# A Nanobody against a Halobacterial F5/8 Type C Domain: Design Review

The target is an F5/8 type C domain-containing protein from Halobacteria, and its binding site poses a mixed chemical problem. Greasy target residues Leu32, Leu74, Leu102 and Trp98 lie on strands among many acids: Glu9, Glu31, Glu70, Glu72 and Glu76. Target Arg36 is a basic exception in the middle. A binder must cover the greasy surface without leaving charges badly matched.

The starting nanobody set Leu33, Phe47 and Phe107 against the leucines, Arg54 and Lys55 against the acids, and Glu99 against Arg36. All structures and effects described here were computed from modelled interfaces; nothing was measured. Residues are numbered sequentially along each chain, not by an antibody scheme.

Target sequence: MTRSVHTDEKTVDVTQSGVIDGTELEISKQELVALRTTENDAVTGDPEITLQASIDGTNWMDVATATGLELEILKEVPDPKVRATVSATASAGTLTLWISAL

Starting nanobody sequence: QVQLVESGGGLVQAGGSLRLSCTASGRGISIFLMAWFRQAPGKEREFLATVLWRKGTTYYMDSVKGRFTISRDKGKNTVYLQMDSLKPEDTAVYYCTAEVDESPAQFYWGQGTQVTVSS

Predicted starting complex, target first:
Amino acid sequence: MTRSVHTDEKTVDVTQSGVIDGTELEISKQELVALRTTENDAVTGDPEITLQASIDGTNWMDVATATGLELEILKEVPDPKVRATVSATASAGTLTLWISAL
Amino acid sequence: QVQLVESGGGLVQAGGSLRLSCTASGRGISIFLMAWFRQAPGKEREFLATVLWRKGTTYYMDSVKGRFTISRDKGKNTVYLQMDSLKPEDTAVYYCTAEVDESPAQFYWGQGTQVTVSS
Repeated sequence: MTRSVHTDEKTVDVTQSGVIDGTELEISKQELVALRTTENDAVTGDPEITLQASIDGTNWMDVATATGLELEILKEVPDPKVRATVSATASAGTLTLWISAL
Repeated sequence: QVQLVESGGGLVQAGGSLRLSCTASGRGISIFLMAWFRQAPGKEREFLATVLWRKGTTYYMDSVKGRFTISRDKGKNTVYLQMDSLKPEDTAVYYCTAEVDESPAQFYWGQGTQVTVSS
């Protein structure tokens, strides 16, 4: 049986904006993507995580955005590639982040 | 290791209802999500609904939205699927899955429970 794709847990420095290394996934079109976080090192501020999707791996579009420390994003993604970014920074802290596709 | 056991399947008339249960067993497991899939004969396994464990956020595929309700009991590590307004097209083996916080994170699957909806 086909298994869903997922990443290992990632520690995310939420004081730095941009693409979160190691979060790019190749998925089937129309898959449900689950992104979730927990607080790791104590966070000061309201970081924002954005799930992005791409057809070609070069041009990326924002498809869902969430703020907070225990984030949950569920989004059906028609494109074959997804990744996560820190789209708004906090002044301190880290999160643990996971991305899964179903 | 984690084991998932489904129950609640059976034979039901069109328009009827069934409630499926799936319990994850294992000591100290940390569930991220549980989900229901189904597989009809000759078809690929189809995703139906999921619930994120911590906050209880749910998502449903259009084919079951409004008819099926996913819920969970965190204390029992159990996910439910309430299936209402059943149609013959819902006939399938229903599988639960859980994503568990391990390193690396792992999906576990149950063995399935048969649901048969007659005209």

## 1. Tyr59Leu and Phe107Leu

This trial combined Tyr59Leu in CDR2 with Phe107Leu in CDR3. The result was a poorer predicted binder, so the start remained the best design so far. Tyr59 had packed on target Leu32 and hydrogen-bonded to Glu76; Leu59 reached Leu32 and Leu74 but lost the hydrogen bond, which a leucine side chain cannot make. Leu107 kept Ser4 and Leu102 but lost Ser100. The two losses cannot be weighed separately.

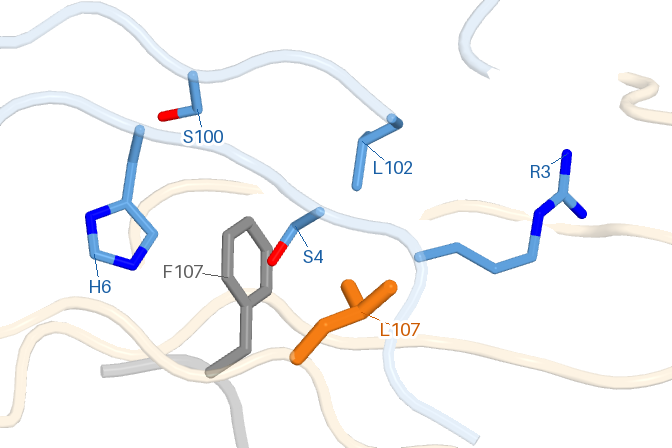
Phe107Leu near target Ser4, Ser100 and Leu102, with the old side chain gray, the new one orange and target residues blue. Dashes in these pictures mark polar contacts in a single prediction; the text follows the consensus of the predictions, so the two can differ.

## 2. Ser30Lys and Ala105Pro

Here the mutations were Ser30Lys in CDR1 and Ala105Pro in CDR3. Together they were predicted to improve binding, and both were carried forward. Position 30 had no steady target contact before or after. Pro105 kept the backbone hydrogen bond to target His6 and added packing on His6 and Trp98. That extra nonpolar contact probably helped, though neither mutation was tested alone.

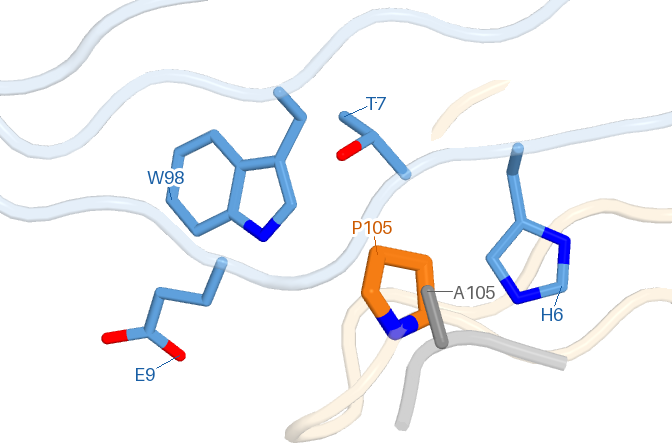
Ala105Pro beside target His6 and Trp98.

## 3. Phe32Tyr, Leu33Arg and Tyr59Leu

Two CDR1 mutations, Phe32Tyr and Leu33Arg, were joined by Tyr59Leu in CDR2. Predicted affinity was far lower, and the mutations were dropped. In the best design so far, Phe32 packed on target Ala34 and Arg36, Leu33 on Leu102, and Tyr59 on Leu32 and Glu76, with a hydrogen bond to Glu76. The model could not place the new side chains reliably. A charged arginine is a likely misfit against greasy Leu102, but the blame cannot be assigned.

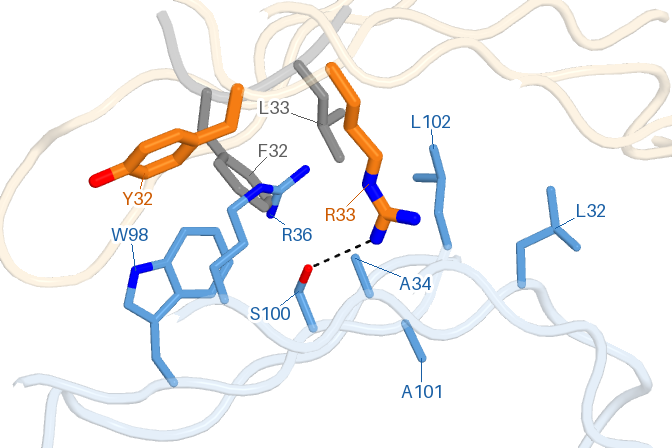
Phe32Tyr and Leu33Arg near target Ala34, Arg36 and Leu102.

## 4. Leu33Arg, Asp101Asn and Pro105Ile

Leu33Arg in CDR1 was tried with Asp101Asn and Pro105Ile in CDR3. The combination was computed to be strongly unfavorable, leaving the best design so far unchanged. It put at risk Leu33's packing on target Leu102, Asp101's salt bridge with Arg36, and Pro105's contacts with His6 and Trp98. No trustworthy placement emerged for the replacements, so the contacts cannot show which change mattered most.

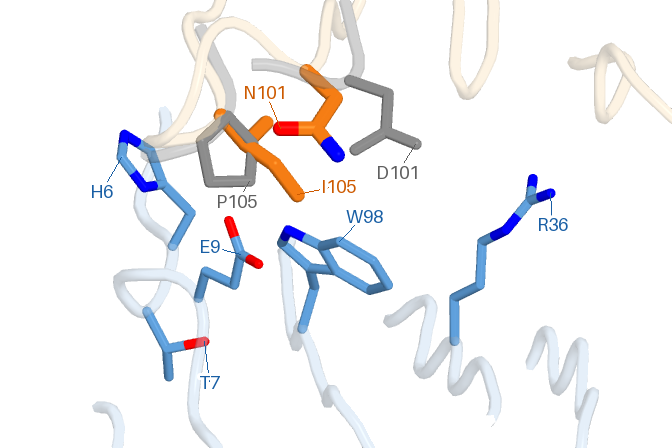
Asp101Asn and Pro105Ile near target His6, Arg36 and Trp98.

## 5. Asp101Phe, Pro104His and Phe107Tyr

All three mutations lay in CDR3: Asp101Phe, Pro104His and Phe107Tyr. They were predicted to weaken binding greatly, and none was kept. Phe101 made only a marginal contact with target Glu9 in place of Asp101's salt bridge with Arg36. Tyr107 held Ser4 and gained His6, but lost Ser100 and Leu102. Position 104 had little contact to lose. Framework Phe37 also let go of Leu102, so the greasy center was probably less well covered.

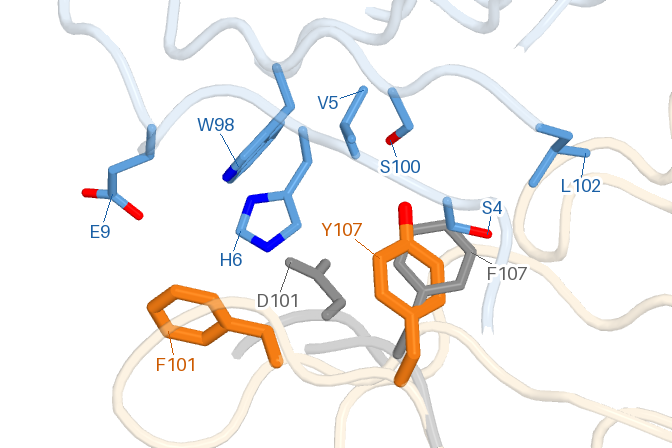
Asp101Phe and Phe107Tyr near target Glu9, Ser100 and Leu102.

## 6. Leu33Ala, Glu99Lys and Asp101Ser

This trial made Leu33Ala in CDR1, and Glu99Lys and Asp101Ser in CDR3. It gave a much poorer predicted binder, and the best design so far stood. Leu33 had packed on target Leu102, Glu99 had hydrogen-bonded to Ser100, and Asp101 had paired with Arg36. None of the replacements settled into a dependable position. Alanine is smaller than leucine and would be expected to cover Leu102 less fully, but that effect was not isolated.

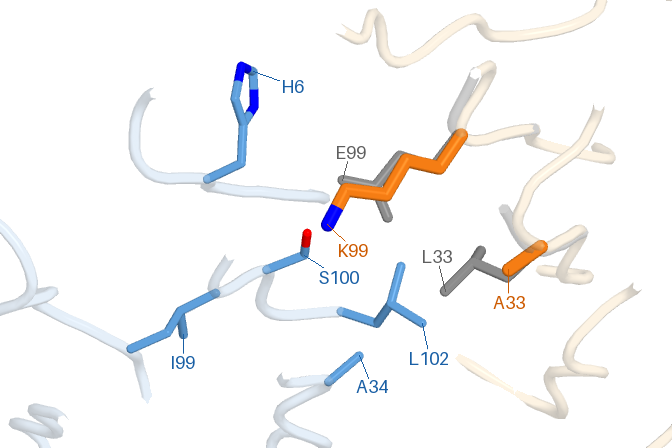
Leu33Ala and Glu99Lys near target Ser100 and Leu102, with the variant laid onto the earlier design's pose.

## 7. Ala35Gln, Leu52Val and Lys55Asn

Ala35Gln in CDR1 was combined with Leu52Val and Lys55Asn in CDR2. The set was predicted to impair binding severely and was discarded. Leu52 had packed on target Glu72 and Leu74, while Ala35 and Lys55 had only slight contacts, with Leu102 and Glu72 respectively. The modelled interface became unreliable. Valine's shorter side chain may have filled the Leu74 side less well, though the larger Gln35 could also have disturbed the fit.

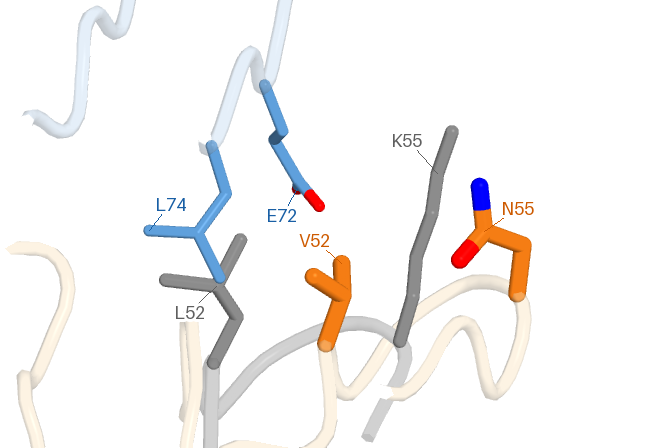
Leu52Val and Lys55Asn near target Glu72 and Leu74.

## 8. Thr57Ile, Tyr59Asp and Asp101Glu

The mutations were Thr57Ile and Tyr59Asp in CDR2, with Asp101Glu in CDR3. Predicted affinity fell sharply, so the best design so far was retained. Ile57 gained packing on target Glu72 and Leu74, yet Asp59 lost Leu32 and the hydrogen bond to Glu76, placing a negative charge near that acid. Repulsion there is a plausible cost. Glu101 also lost Asp101's salt bridge with Arg36, so the penalty may be shared.

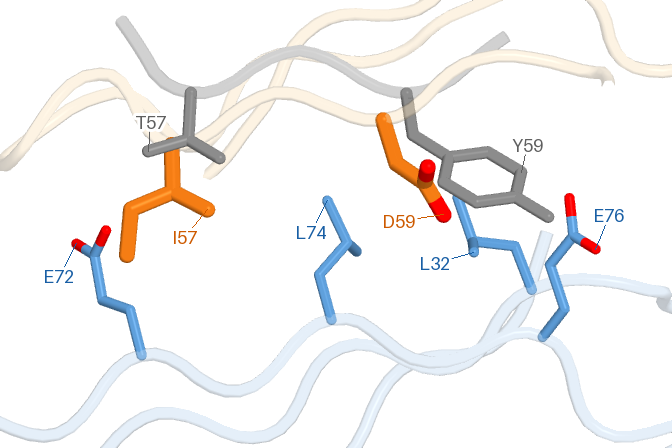
Thr57Ile and Tyr59Asp near target Leu32, Glu72, Leu74 and Glu76.

## 9. Ile29Leu, Phe32Asn and Ser103Asn

Ile29Leu and Phe32Asn changed CDR1, and Ser103Asn changed CDR3. The trio made a better predicted binder and was carried forward. Phe32 had packed on target Ala34 and Arg36; Asn32 packed on Trp98 instead. Position 29 had no steady contact, and position 103 only grazed Glu9 throughout. Elsewhere, binder Glu44 packed on Lys29, Thr57 hydrogen-bonded to Glu72, and Tyr59 added Leu74. These gains may account for the improvement, but the contacts do not show which mutation brought them.

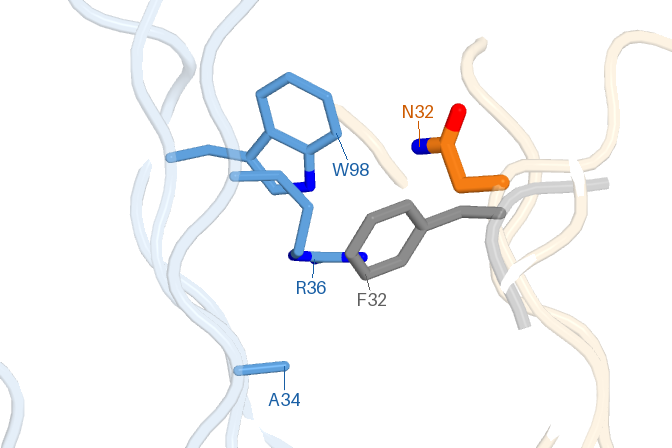
Phe32Asn near target Ala34, Arg36 and Trp98.

## 10. Leu52Tyr and Lys55His

Both mutations, Leu52Tyr and Lys55His, fell in CDR2. The pair was computed to be highly unfavorable and was set aside. Leu52 had packed on target Glu72 and Leu74; Lys55's side chain had hydrogen-bonded to the backbone of Glu70 and packed on Glu72. Neither newcomer could be positioned with confidence. Tyrosine is much bulkier than leucine and may not have fitted the same space, but the histidine was never separated from it.

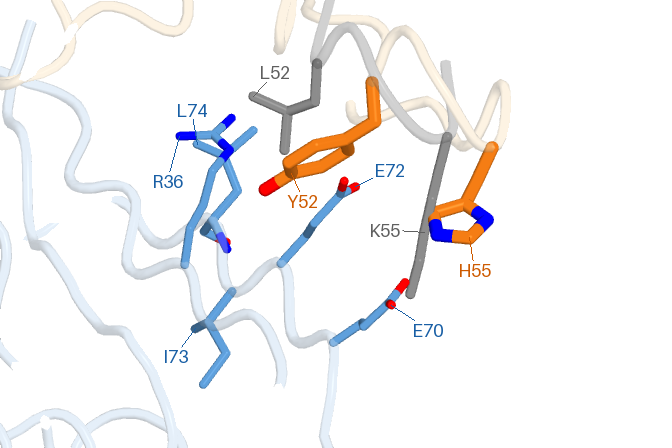
Leu52Tyr and Lys55His near target Glu70, Glu72 and Leu74.

## 11. Leu52Lys, Glu99Leu and Asp101Arg

Leu52Lys in CDR2 met Glu99Leu and Asp101Arg in CDR3. Together they were predicted to weaken binding by a large margin, and the best design so far did not change. Glu99 had formed a salt bridge with target Arg36 and hydrogen bonds to Trp98 and Ser100; neutral Leu99 cannot replace that charge pairing. Asp101 had sat close to like-charged Glu9. Because the whole modelled interface was uncertain, this trial does not condemn Arg101 on its own.

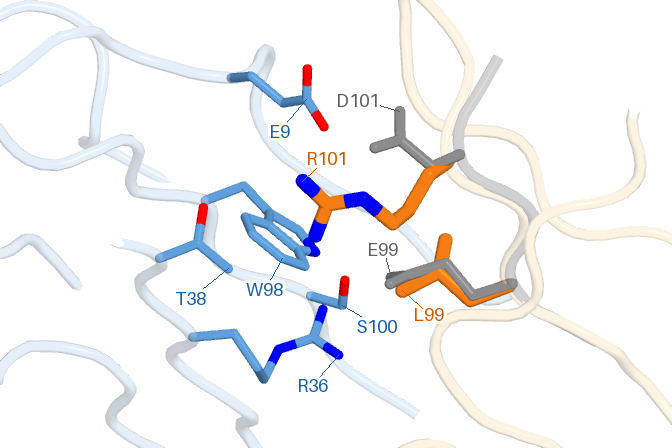
Glu99Leu and Asp101Arg near target Glu9, Arg36 and Ser100, with the variant laid onto the earlier design's pose.

## 12. Lys55Val, Gln106Arg and Phe107Trp

Lys55Val in CDR2 was tested with Gln106Arg and Phe107Trp in CDR3. The outcome was a far poorer predicted binder, and no mutation was retained. Val55 lost Lys55's contacts with target Glu70 and Glu72, while Arg106 found no steady partner. Trp107 gained Leu32 and a hydrogen bond to Ser100 but gave up His6. The binder also shifted, and Leu33 and Phe47 both lost Leu102. Tryptophan's greater size may have contributed to that shift.

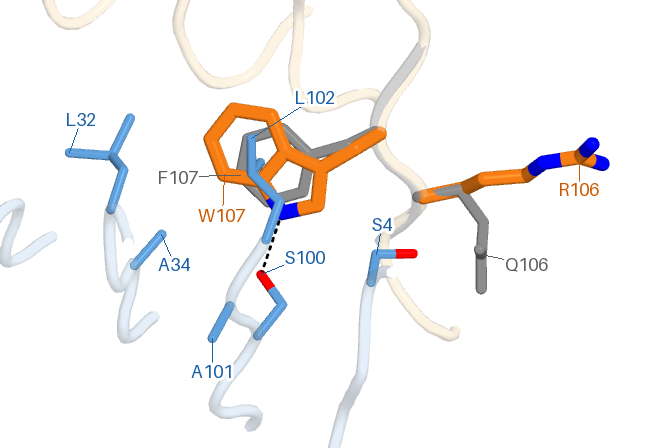
Phe107Trp and Gln106Arg near target Leu32, Ser100 and Leu102, with the old binder laid onto the new pose.

## 13. Arg54Lys, Asp101Arg and Asn103Ser

The mutations were Arg54Lys in CDR2, with Asp101Arg and Asn103Ser in CDR3. They were predicted to strengthen binding, and all three were carried forward, returning position 103 to serine. Lys54 preserved the salt bridge with target Glu70. Arg101 replaced an acid near like-charged Glu9 and packed on Trp98, a change that may have relieved repulsion. Ser103 had no steady contact. The trial does not divide the gain among them.

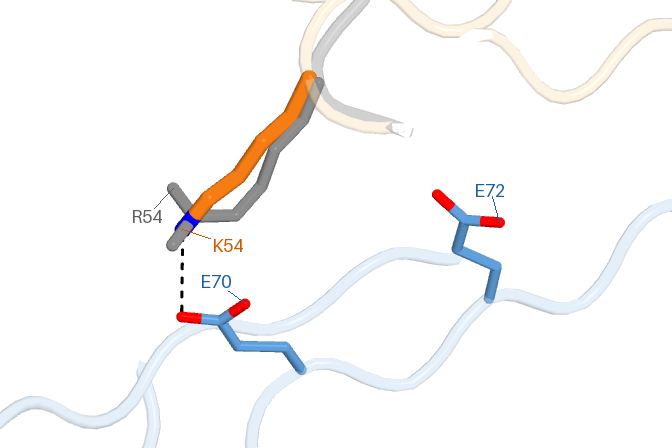
Arg54Lys near target Glu70 and Glu72.

## 14. Leu33Ile, Leu52Arg and Lys54Asp

Leu33Ile in CDR1 accompanied Leu52Arg and Lys54Asp in CDR2. Predicted affinity was much lower, and the best design so far was kept. Leu33 had packed on target Leu102, Leu52 on Arg36, Glu72 and Leu74, and Lys54 had paired with Glu70. The replacements had no reliable modelled positions. Asp54 would place a negative charge where a positive one had met Glu70, a likely but unisolated fault.

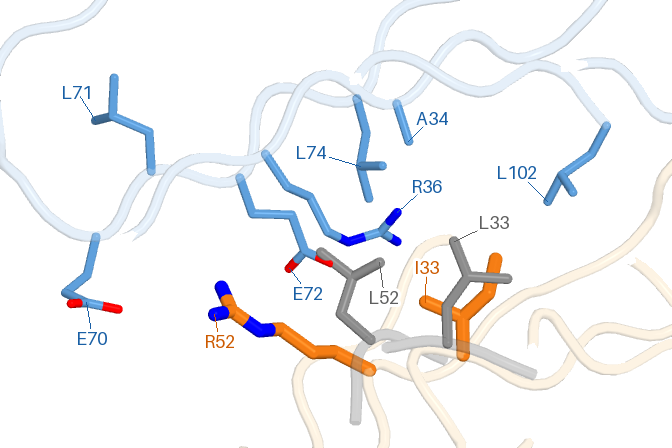
Leu33Ile and Leu52Arg near target Arg36, Glu72, Leu74 and Leu102.

## 15. Lys54His and Arg101Tyr

Lys54His altered CDR2 and Arg101Tyr altered CDR3. This pair was predicted to impair binding greatly, so neither went forward. His54 still hydrogen-bonded to target Glu70 but no longer formed the salt bridge, and Tyr101 still packed on Trp98. Framework Met61 lost Glu31, and Phe107 lost His6. Weaker charge pairing at Glu70 may have contributed, but these modest contact changes do not fully explain so large a drop.

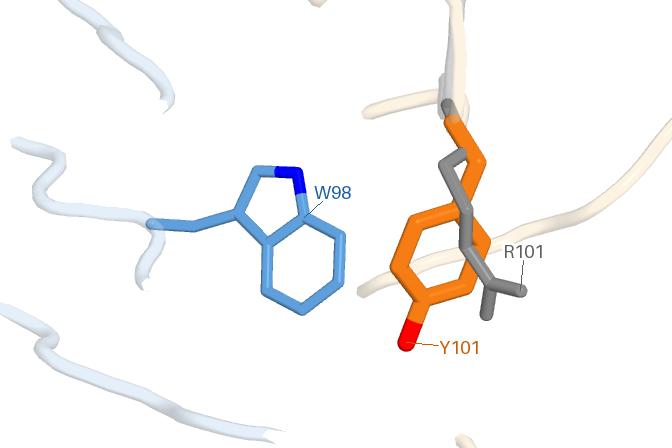
Arg101Tyr beside target Trp98.

## 16. Asn32Asp and Leu33Ala

Neighboring CDR1 residues changed here, through Asn32Asp and Leu33Ala. The double mutant was a much poorer predicted binder and was rejected. Asn32 had made only light contact with target Arg36 and Trp98, whereas Leu33 had packed on Leu102. Neither replacement was placed dependably. The smaller alanine probably gave up useful cover over Leu102, though Asp32 cannot be cleared.

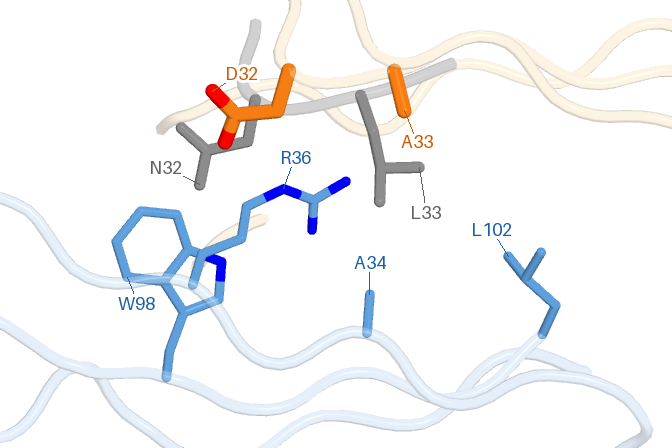
Asn32Asp and Leu33Ala near target Arg36, Trp98 and Leu102.

## 17. Leu52Asn, Glu99Asn and Phe107Val

Leu52Asn in CDR2 was combined with Glu99Asn and Phe107Val in CDR3. The combination was computed to be very unfavorable, and the best design so far survived. It altered three well-connected residues: Leu52 on target Arg36, Glu72 and Leu74; Glu99 with Thr7, Arg36 and Ser100; and Phe107 on Val5, His6, Thr7, Ser100 and Leu102. Asn99 lacks the charge needed to pair with Arg36, one probable loss among several.

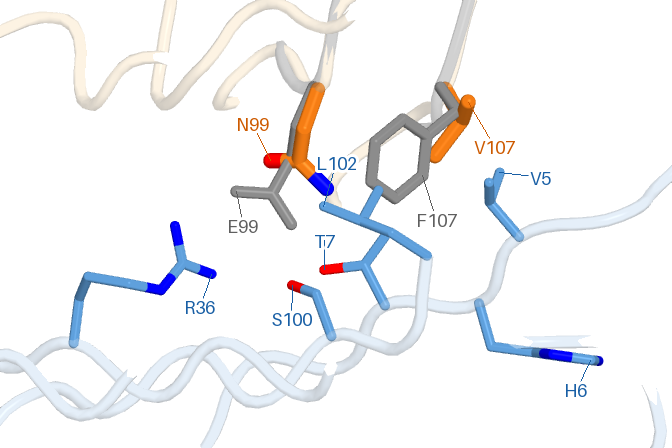
Glu99Asn and Phe107Val near target Arg36, Ser100 and Leu102, with the variant laid onto the earlier design's pose.

## 18. Tyr59Asn and Phe107Ser

Tyr59Asn in CDR2 was paired with Phe107Ser in CDR3. Binding was predicted to be far weaker, and both mutations were abandoned. Tyr59 had packed on target Leu32, Leu74 and Glu76 and hydrogen-bonded to Glu76; Phe107 had covered a broad patch from Val5 to Leu102. The new interface was not modelled with confidence. Small, polar Ser107 would be expected to cover that patch poorly, but Asn59 may share the damage.

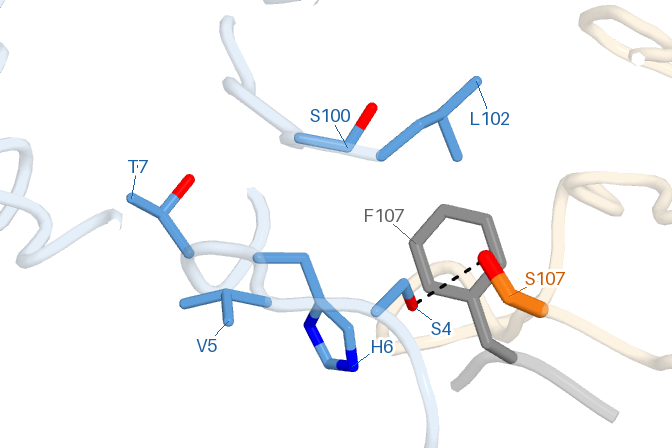
Phe107Ser near target Val5, His6, Ser100 and Leu102.

## 19. Tyr59Phe, Glu99Arg and Pro105Gln

Tyr59Phe in CDR2 joined Glu99Arg and Pro105Gln in CDR3. The trio was predicted to weaken binding severely and was not adopted. Glu99 had paired with target Arg36 and hydrogen-bonded to Thr7 and Ser100, while Pro105 had packed on Thr7, Asp8, Glu9 and Trp98. Arg99 would bring like charge toward Arg36, a probable source of trouble. Phe59 also lacks the hydroxyl of Tyr59, but the uncertain model cannot rank these effects.

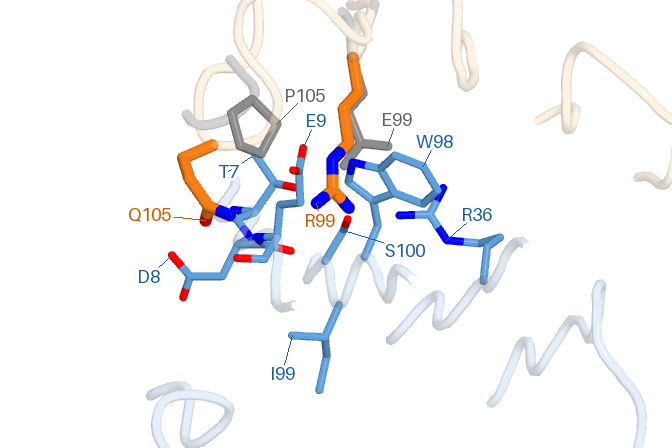
Glu99Arg and Pro105Gln near target Glu9, Arg36 and Trp98, with the variant laid onto the earlier design's pose.

## The overall best design

The best design overall was the one reached in trial 13. It carries Ile29Leu, Ser30Lys, Phe32Asn, Arg54Lys, Asp101Arg and Ala105Pro relative to the start, and is a far better predicted binder.

Final nanobody sequence: QVQLVESGGGLVQAGGSLRLSCTASGRGLKINLMAWFRQAPGKEREFLATVLWKKGTTYYMDSVKGRFTISRDKGKNTVYLQMDSLKPEDTAVYYCTAEVRESPPQFYWGQGTQVTVSS

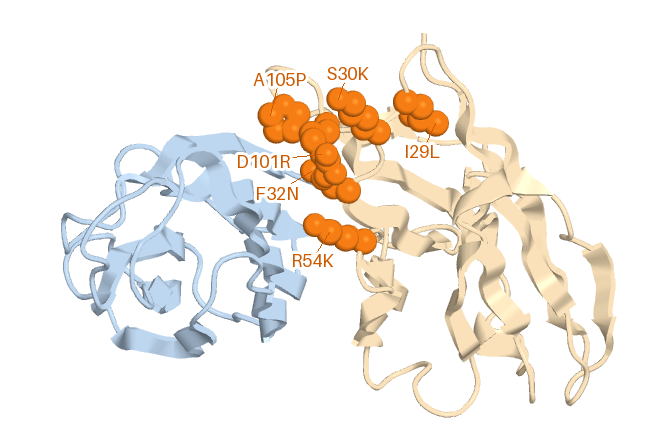
The whole final complex, with the target pale blue, the binder pale orange and side chains that differ from the start shown as orange spheres.

## What this target wants from a binder

The predictions favor a greasy core ringed by matched charges. Binder Leu33 and Phe107 meet target Leu102, with framework Phe37 and Phe47 in support, while Leu52 covers Leu74. Every substitution tried at 33, 52 or 107 came in a losing combination, including changes to other greasy residues. Keeping leucine, leucine and phenylalanine is therefore the cautious choice, although none was tested alone.

Around that core, position 54 favors a positive side chain facing Glu70: lysine held the salt bridge, while the aspartate and histidine combinations fared much worse. Lys55 also serves the Glu70 and Glu72 edge. Glu99 suits Arg36, and Tyr59 offers both packing and a hydrogen bond to Glu76. No replacement at 55, 59 or 99 appeared in a winning combination.

Near Trp98, proline at 105 and arginine at 101 look favorable, but Arg101 also appeared in a failed combination, so its value depends on its partners or remains unproven. Position 32 tolerated asparagine in place of phenylalanine. The predictions advise against acids facing the target's glutamates, positive charge facing Arg36, and small or polar replacements over the leucines. Testing single mutations would be the best way to settle the shared credit and blame.